# DSS4 minibinder: design review, swap by swap

The target is DSS4, from Saccharomycetaceae (the stretch shown may be one domain of it).

Target sequence: MVKAICSFEDCRGTIATASKTRTISLPNTVFEKFQLLERREKSAQSQEKHDFLIVEDVWDFDNIGVSRNIRPENDDDPRIEITDENLDEVVTFEHNGNTWTIEKCTRYLICAECDKGPIGIVCQVKNDKGEEKVVYLLSLSSLQLV

The binder is an 82-residue minibinder, and this starting design is the first "current lead".

Starting binder sequence: MNRRDLLKLVRFILMMAAQSEFEKRNPEKVVILDEILEKAERSGSDQVVLTKEQMQVLLAVREENPGKPKLMALVRKAFGEN

Modelled complex:
Amino acid sequence: MVKAICSFEDCRGTIATASKTRTISLPNTVFEKFQLLERREKSAQSQEKHDFLIVEDVWDFDNIGVSRNIRPENDDDPRIEITDENLDEVVTFEHNGNTWTIEKCTRYLICAECDKGPIGIVCQVKNDKGEEKVVYLLSLSSLQLV
Amino acid sequence: MNRRDLLKLVRFILMMAAQSEFEKRNPEKVVILDEILEKAERSGSDQVVLTKEQMQVLLAVREENPGKPKLMALVRKAFGEN
Repeated sequence: MVKAICSFEDCRGTIATASKTRTISLPNTVFEKFQLLERREKSAQSQEKHDFLIVEDVWDFDNIGVSRNIRPENDDDPRIEITDENLDEVVTFEHNGNTWTIEKCTRYLICAECDKGPIGIVCQVKNDKGEEKVVYLLSLSSLQLV
Repeated sequence: MNRRDLLKLVRFILMMAAQSEFEKRNPEKVVILDEILEKAERSGSDQVVLTKEQMQVLLAVREENPGKPKLMALVRKAFGEN
């Protein structure tokens, strides 16, 4: 069993269970647009694609929070806020036999134990059948797997 | 209200609201929930004082969701109930 945990040493709270079936690949531009935290080993990842853990049910989290803005480590830097909920390009991913398009990204995900992040985003998605839902996308570059 | 307990409650409500019709039906309440979240996040005090309108939104969420044990536990903690 693989767990995704907060990467900060004074926290290390469990966020959710990770698995290959809950892993999707998104363009790196999504990671960059929302300024998601980079963990130490991110340099080994593809420059074009970034792995995310998809969580479809809020009850599957062990520990998670949301925020509209993030306090940066340097207090002199401006807060990180979602100012444009739309992506700059059409982004799709495959999950459980469906193709999903990301319609909007509305909130950051953070660790609720230490309030640090952003480790992910809350997204409204729609498939090619017109079915809509909200999913929680956690950047695997923002977390530690154990 | 205790700051940490309030944060846990409001963050959970917003997570739930995102997965339900709540946001479509109650855009004004989502705005207020976001105001509560920001107030608590920026507070330097262990206690956060809510306006009457902010408190009424939390009470409405409590009254509308009695069968959700995780949410009710957070509500009881934030309201100082056992």

Nothing here was tested at the bench: the structures and every effect on binding are model predictions.

## Helix 3 beside N69 and R79

The first variant carried E38D. E38 sits on the binder's helix 3 and made no steady contact with the target.

Let's talk about E38D. It wasn't predicted to change binding to the target, and the current lead stayed as it was. D38 only brushed the target's N69. The swap kept the negative charge and shortened the side chain, probably too small a change to matter at a position with so little to hold.

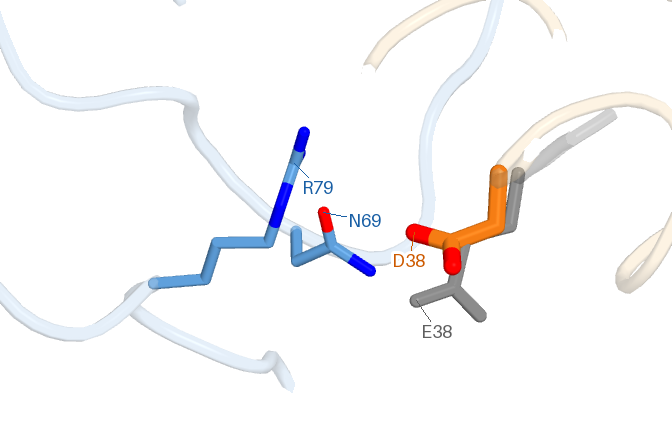
Close-up of E38D near target residues N69 and R79, with the old side chain in gray, the new one in orange and the target's residues in blue. Here and below, any dashes link polar atoms that lie close in one sampled model; the text goes by what most predictions agree on, which may be fewer bonds.

The next variant was R42H, also on helix 3. R42 packed against the target's R79, which put two positive charges side by side.

Model output for R42H: predicted binding to the target essentially unaltered, so R42 stayed. H42 formed a hydrogen bond with R79 in place of the like-charge pairing. Easing that clash brought no predicted gain, which suggests that this contact carries little weight.

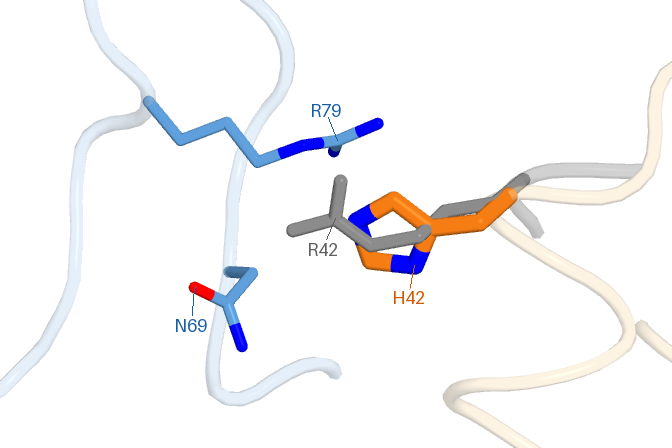
Close-up of R42H near target residues N69 and R79.

## Helix 1 at position 15

M15E changed the middle of helix 1. In the current lead, M15 packed against the target's V58, F61, I64, V66, L109 and Y136, and its backbone hydrogen-bonded to Y136.

Affinity flag for M15E: DOWN, by a large predicted margin. The swap was dropped. The model could not place this variant with confidence, so there are no new contacts to read. A negative charge probably sits badly among so many nonpolar target side chains.

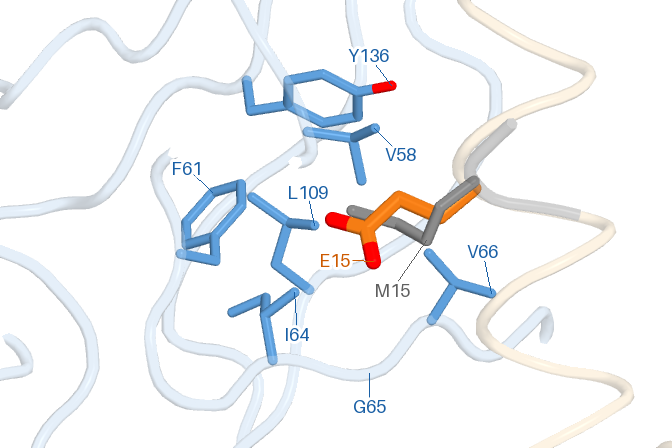
Close-up of M15E, laid onto the earlier design's pose, near target residues V58, F61, I64, G65, V66, L109 and Y136.

M15A tried the same position again, starting from the same M15 contacts.

Honestly, the M15A mutant looks like an improvement, and the predicted gain was large. It became the current lead, with A15 carried forward. A15 gave up the side-chain packing but kept its backbone hydrogen bond to Y136. Around it, R11 gained a backbone-to-backbone hydrogen bond with V66, F12 reached I64 and M16 reached V58. In exchange, R11 no longer packed against V66, L14 let go of R107, and E41 lost its hydrogen bond to S67. The likeliest reading is that a small nonpolar side chain lets the neighboring residues settle better against the target.

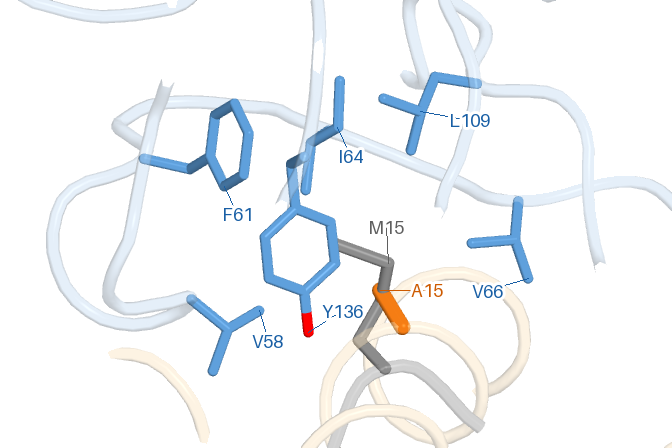
Close-up of M15A near target residues V58, F61, I64, V66, L109 and Y136.

## Helices 3 and 4, and the length of helix 1

E38D + E64K paired the earlier helix 3 swap with one on helix 4. Neither E38 nor E64 held a steady target contact.

Let's talk about E38D + E64K. Together they weren't predicted to change binding to the target, and neither was kept. D38 and K64 still made no steady contact. E41 did pick up a salt bridge with the target's R79, but that brought no predicted benefit, in keeping with the low weight R79 seemed to have before.

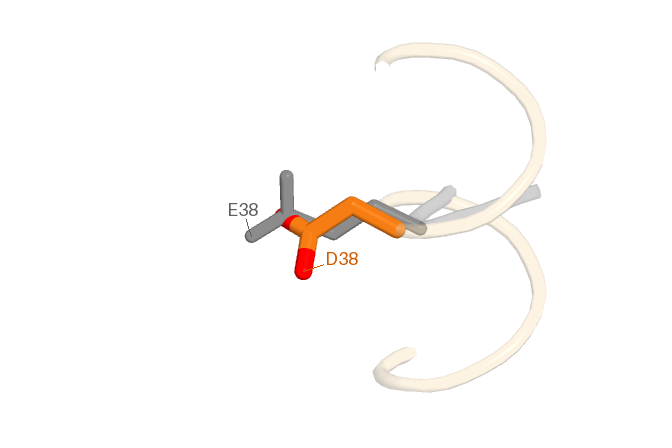
Close-up of E38D, with no target residue close enough to be drawn.

The next variant combined R11V + M16L + K68Y. On helix 1, R11 packed on G65 and I110, shared a backbone-to-backbone hydrogen bond with V66 and made a salt bridge with D115, while M16 packed on V58 and W59. K68, in a loop, lay against W59.

Model output for R11V + M16L + K68Y: severely impaired predicted binding to the target. All three were dropped. The model had no trustworthy placement for this variant, so the new contacts are unknown. Losing the positive charge opposite D115 is a plausible contributor, but three swaps moved at once and the blame can't be divided.

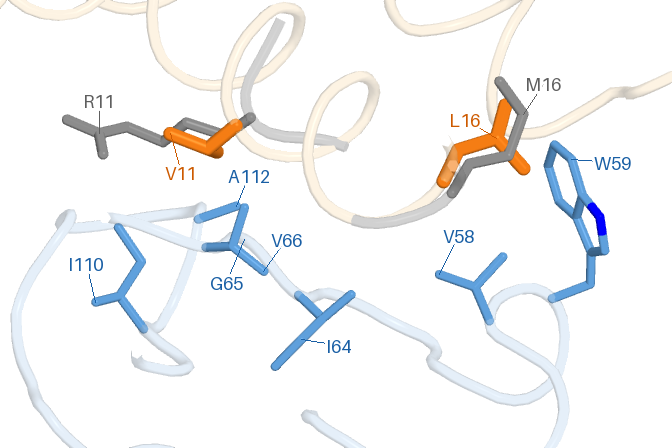
Close-up of R11V and M16L near target residues V58, W59, I64, G65, V66, I110 and A112.

A18D came next, further along helix 1. A18 made only light contact with the target's V122 and V134.

QC pass | mut A18D | predicted affinity flag: DOWN. The loss was plain, and A18 stayed. D18 formed a salt bridge with R107 and packed on V122, yet R11 lost its backbone hydrogen bond with V66 and L14 lost its packing there. The larger side chain probably disturbed those neighbors, at a cost the new salt bridge didn't cover.

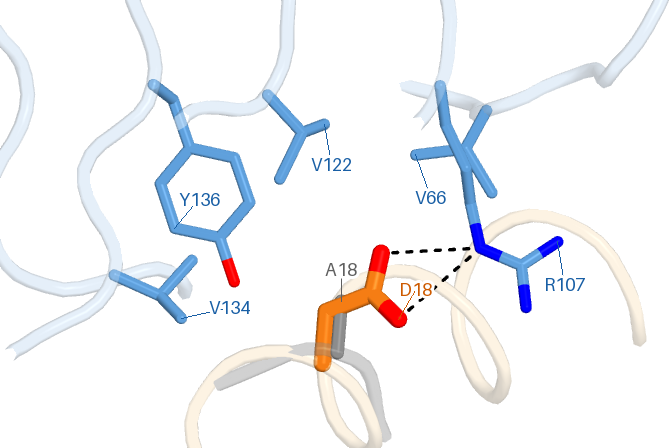
Close-up of A18D near target residues V66, R107, V122, V134 and Y136.

Q56E moved to helix 4, where Q56 had no steady target contact.

Honestly, the Q56E mutant looks like a wash in the predictions, and Q56 was kept. E56 touched nothing on the target either, so the added negative charge probably had no close partner to help or offend.

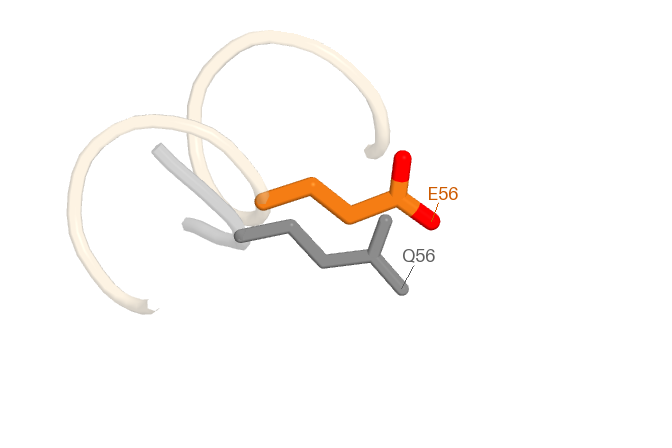
Close-up of Q56E, with no target residue close enough to be drawn.

## Helix 1 facing V58, V134 and Y136

D5Y + A15M + Q47E put methionine back at position 15. A15 offered only its backbone hydrogen bond to Y136; D5 on helix 1 and Q47 in a loop had no steady target contact.

Let's talk about D5Y + A15M + Q47E. The trio was predicted to hurt binding to the target badly, and the current lead kept all three original residues. Y5 and E47 still made no steady contact. M15 again packed on V58, F61, I64, G65, V66 and Y136 and kept the backbone bond, but the neighbors gave back what they had gained: R11's backbone bond with V66, F12's hold on I64 and M16's on V58. R11's packing on V66, L14's on R107 and E41's bond to S67 returned. Since M15A alone had been a large predicted gain, undoing it is the likeliest main cause.

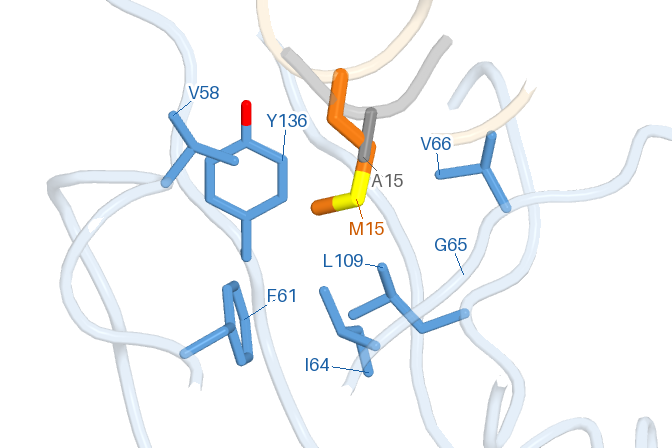
Close-up of A15M near target residues V58, F61, I64, G65, V66, L109 and Y136.

A15L + Q19S tested another large nonpolar residue at 15, alongside a shorter one at 19. A15 still had just its backbone bond to Y136. Q19's side chain hydrogen-bonded to the backbone of E56, V58 and V134 and packed on V134 and Y136.

Model output for A15L + Q19S: severely impaired predicted binding to the target. Neither was kept. L15 packed on V58, F61, V66 and Y136 and held the backbone bond, while S19 kept only a hydrogen bond to Y136. The same three neighbor contacts vanished as with methionine, and R42 drifted back toward R79. Bulk at 15 is the likely suspect, though Q19S wasn't separated from it here.

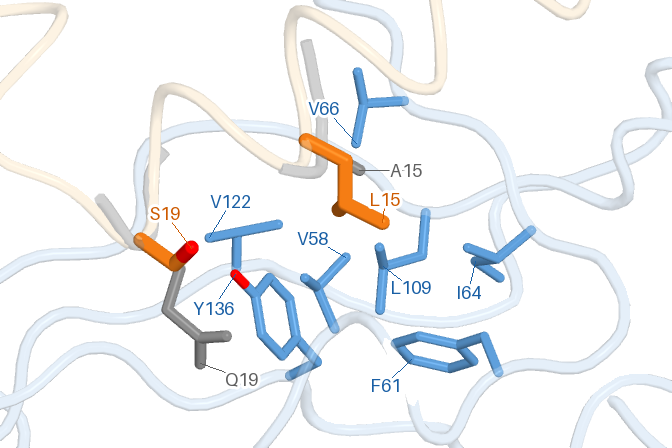
Close-up of A15L and Q19S near target residues V58, F61, I64, V66, L109, V122 and Y136.

A18V returned to the alanine that lightly touched V122 and V134, this time adding size without charge.

QC pass | mut A18V | predicted affinity flag: DOWN. It was a plain loss, and A18 stayed again. V18 brushed R107, V122, V134 and Y136 without a firm hold on any, and the V66 contacts of R11 and L14 disappeared just as they had with aspartate. Size, rather than charge alone, seems to be the problem here.

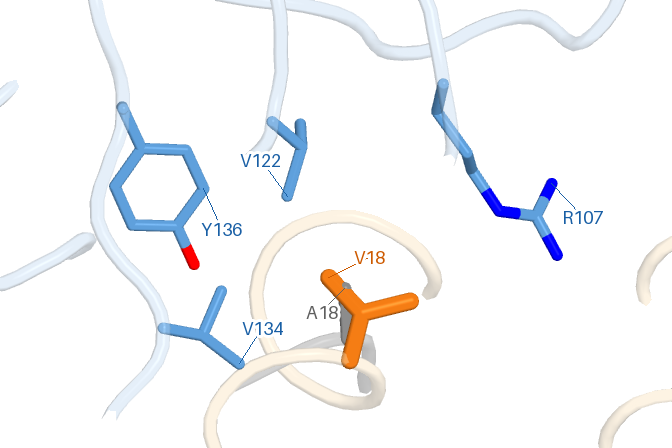
Close-up of A18V near target residues R107, V122, V134 and Y136.

Q19S + E23F + K29Y brought serine back at 19 with A15 left in place. Q19 had its hydrogen bonds to the backbone of E56, V58 and V134 and its packing on V134 and Y136. E23 on helix 2 grazed R107, and K29 on helix 3 had no steady contact.

Honestly, the Q19S + E23F + K29Y mutant looks like an improvement, a plain predicted one. All three swaps were carried into the new current lead. S19 packed on V134 and hydrogen-bonded to Y136, while F23 and Y29 made no steady target contact. On paper the interface lost hydrogen bonds, so the contacts don't explain the gain, and no single swap can claim it.

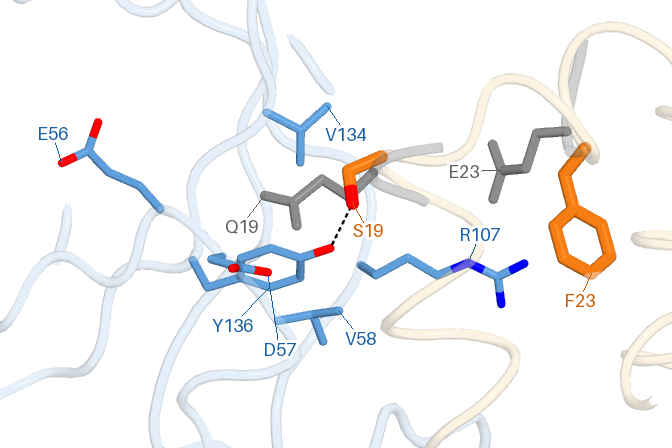
Close-up of Q19S and E23F near target residues E56, D57, V58, R107, V134 and Y136.

## Helix 3, W59 and the acidic loop

I32V trimmed a helix 3 residue that had no steady target contact.

Let's talk about I32V. It wasn't predicted to change binding to the target, and I32 was kept. V32 made no steady contact either; one nonpolar residue replaced a similar one away from the target.

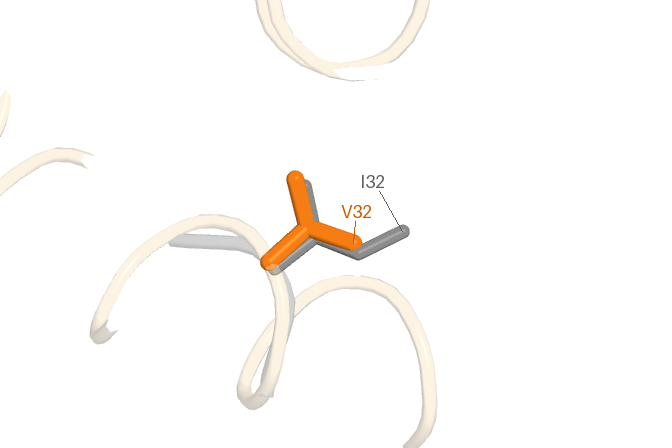
Close-up of I32V, with no target residue close enough to be drawn.

R4E + F12Y + K70R touched three contact residues at once. R4 on helix 1 hydrogen-bonded to E113's backbone and made a salt bridge with D115. F12 packed on V58, W59 and I64. K70 on helix 5 hydrogen-bonded to the backbone of W59 and F61 and made a salt bridge with D62.

Model output for R4E + F12Y + K70R: severely impaired predicted binding to the target. None was kept. E4 sat near D115 with the same negative charge, Y12 held W59 and I64 but not V58, and R70 only packed on D62. Repulsion between E4 and D115 probably contributed, but the three effects can't be separated.

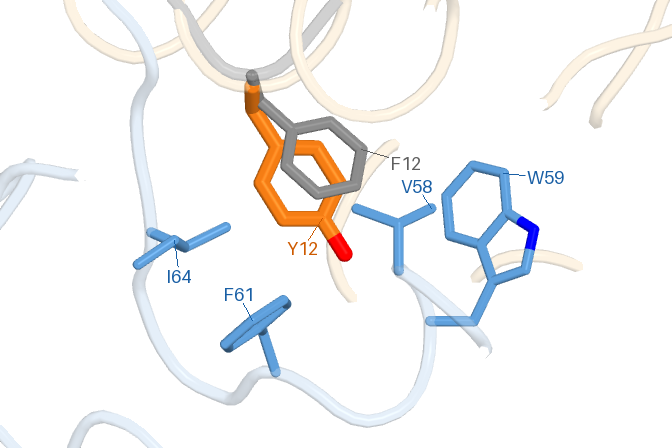
Close-up of F12Y near target residues V58, W59, F61 and I64.

F12V then tested position 12 alone, where F12 packed on V58, W59 and I64.

QC pass | mut F12V | predicted affinity flag: DOWN, by a wide margin. F12 stayed. V12 held on to W59 only, and R11 and L14 again lost their V66 contacts. A smaller side chain without an aromatic ring probably covers too little of this nonpolar patch.

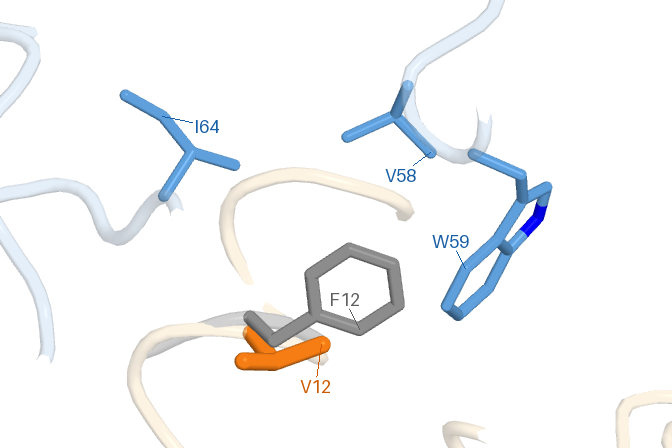
Close-up of F12V near target residues V58, W59 and I64.

D34E + K68E followed. D34 on helix 3 made a salt bridge with R107, and K68 packed on W59.

Honestly, the D34E + K68E mutant looks like a step backward, a plain one by prediction, so neither swap was kept. E34 reached both R68 and R107 with salt bridges and packed on R68, and E68 still packed on W59. Those contacts look at least as good as before, so they don't explain the loss.

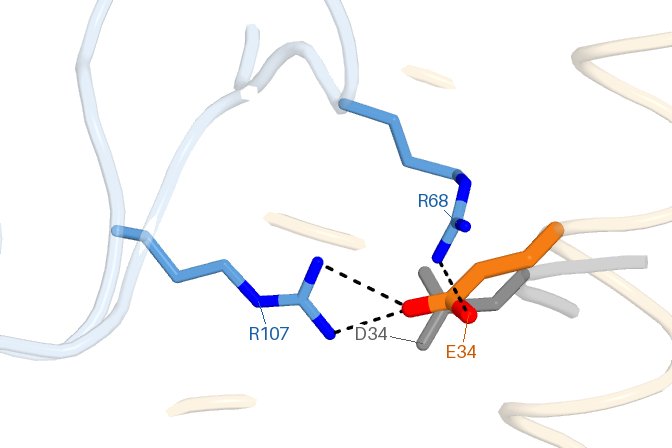
Close-up of D34E near target residues R68 and R107.

R4Q + K8E went back to the start of helix 1. R4 still bonded to E113's backbone and D115, and K8 packed on E113 and formed a salt bridge with it.

Let's talk about R4Q + K8E. The pair was predicted to hurt binding to the target, plainly, and both original residues stayed. Q4 skimmed A112, E113 and D115, and E8 skimmed A112 and E113. Two positive charges facing an acidic loop were gone, the likeliest reason for the loss, though the pair doesn't show which mattered more.

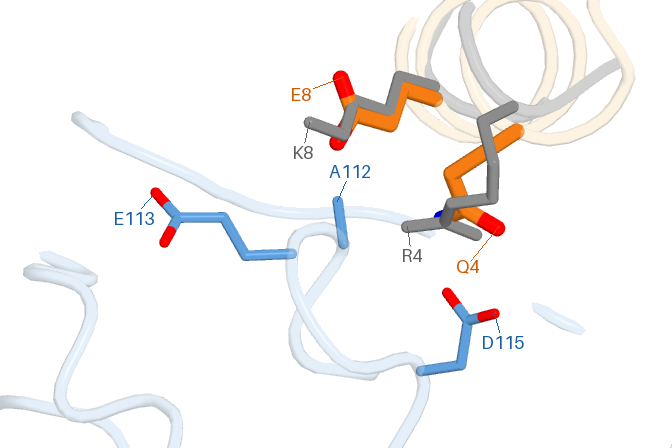
Close-up of R4Q and K8E near target residues A112, E113 and D115.

## Helix 3 over R68

E41I + P69E changed E41, which hydrogen-bonded to N69 from helix 3, and P69 on helix 5, which had no steady target contact.

Model output for E41I + P69E: improved predicted binding to the target, by a plain margin. Both swaps were carried into the new current lead. I41 packed on R68, while E69 made no steady contact. Elsewhere, R11's side chain hydrogen-bonded to V66's backbone and E38 formed a salt bridge with R68, though R42 now sat near R68 with a like charge. The added contacts around R68 and V66 may account for the gain, but the two swaps weren't tested apart.

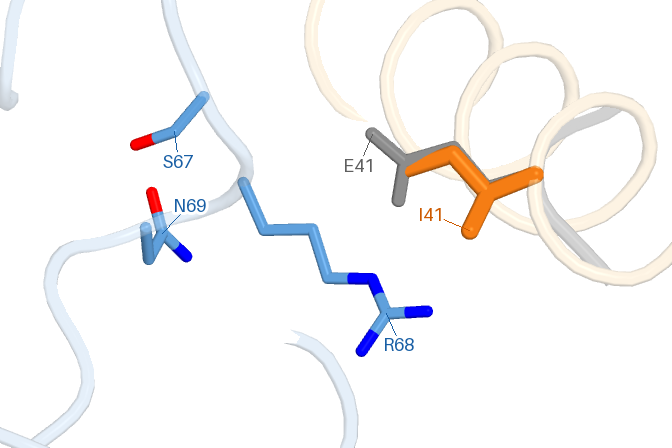
Close-up of E41I near target residues S67, R68 and N69.

That last variant is the overall best. It carries M15A, Q19S, E23F, K29Y, E41I and P69E, and is predicted to bind far better than the starting design.

Final binder sequence: MNRRDLLKLVRFILAMAASSEFFKRNPEYVVILDEILEKAIRSGSDQVVLTKEQMQVLLAVREENPGKEKLMALVRKAFGEN

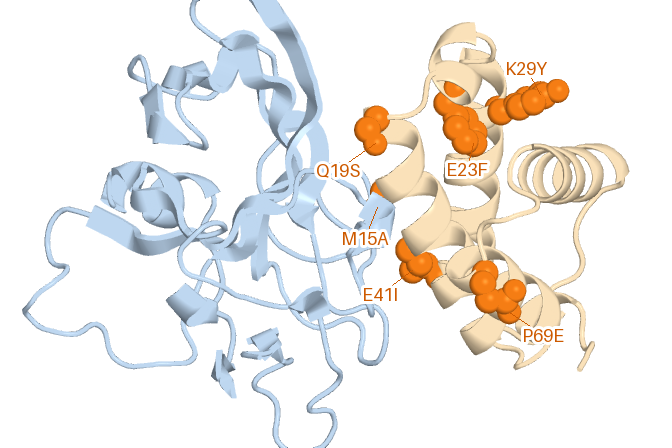
The whole final complex, with the target in pale blue, the binder in pale orange and the side chains that differ from the start shown as orange spheres.

## What this target wants from a binder

The predictions favor a helix 1 that does most of the work. At its start, they favor positive side chains at 4 and 8, facing E113 and D115; negative or merely polar replacements came with losses, though always in combination. R11 likewise meets D115 and holds V66, but its importance was never isolated.

Position 12 favors a large aromatic side chain against V58, W59 and I64. Valine alone was much worse, while tyrosine remains unresolved. Position 15 favors alanine: glutamate failed alone, and methionine and leucine failed in combinations, even with more packing. Position 18 also favors alanine, since both larger replacements lost ground. Serine at 19 is acceptable beside A15, but its own contribution is unknown.

On helix 3, negative charge at 34 and 38 suits R107 and R68, and isoleucine at 41 may help over R68. On helix 5, K70 pairs well with D62, though it was never tested alone. Positions 32, 56 and 64 look tolerant of the swaps tried.

Above all, the predictions advise against bulk at 15 or 18, negative charge near E113 and D115, and judging a swap by how many contacts it adds.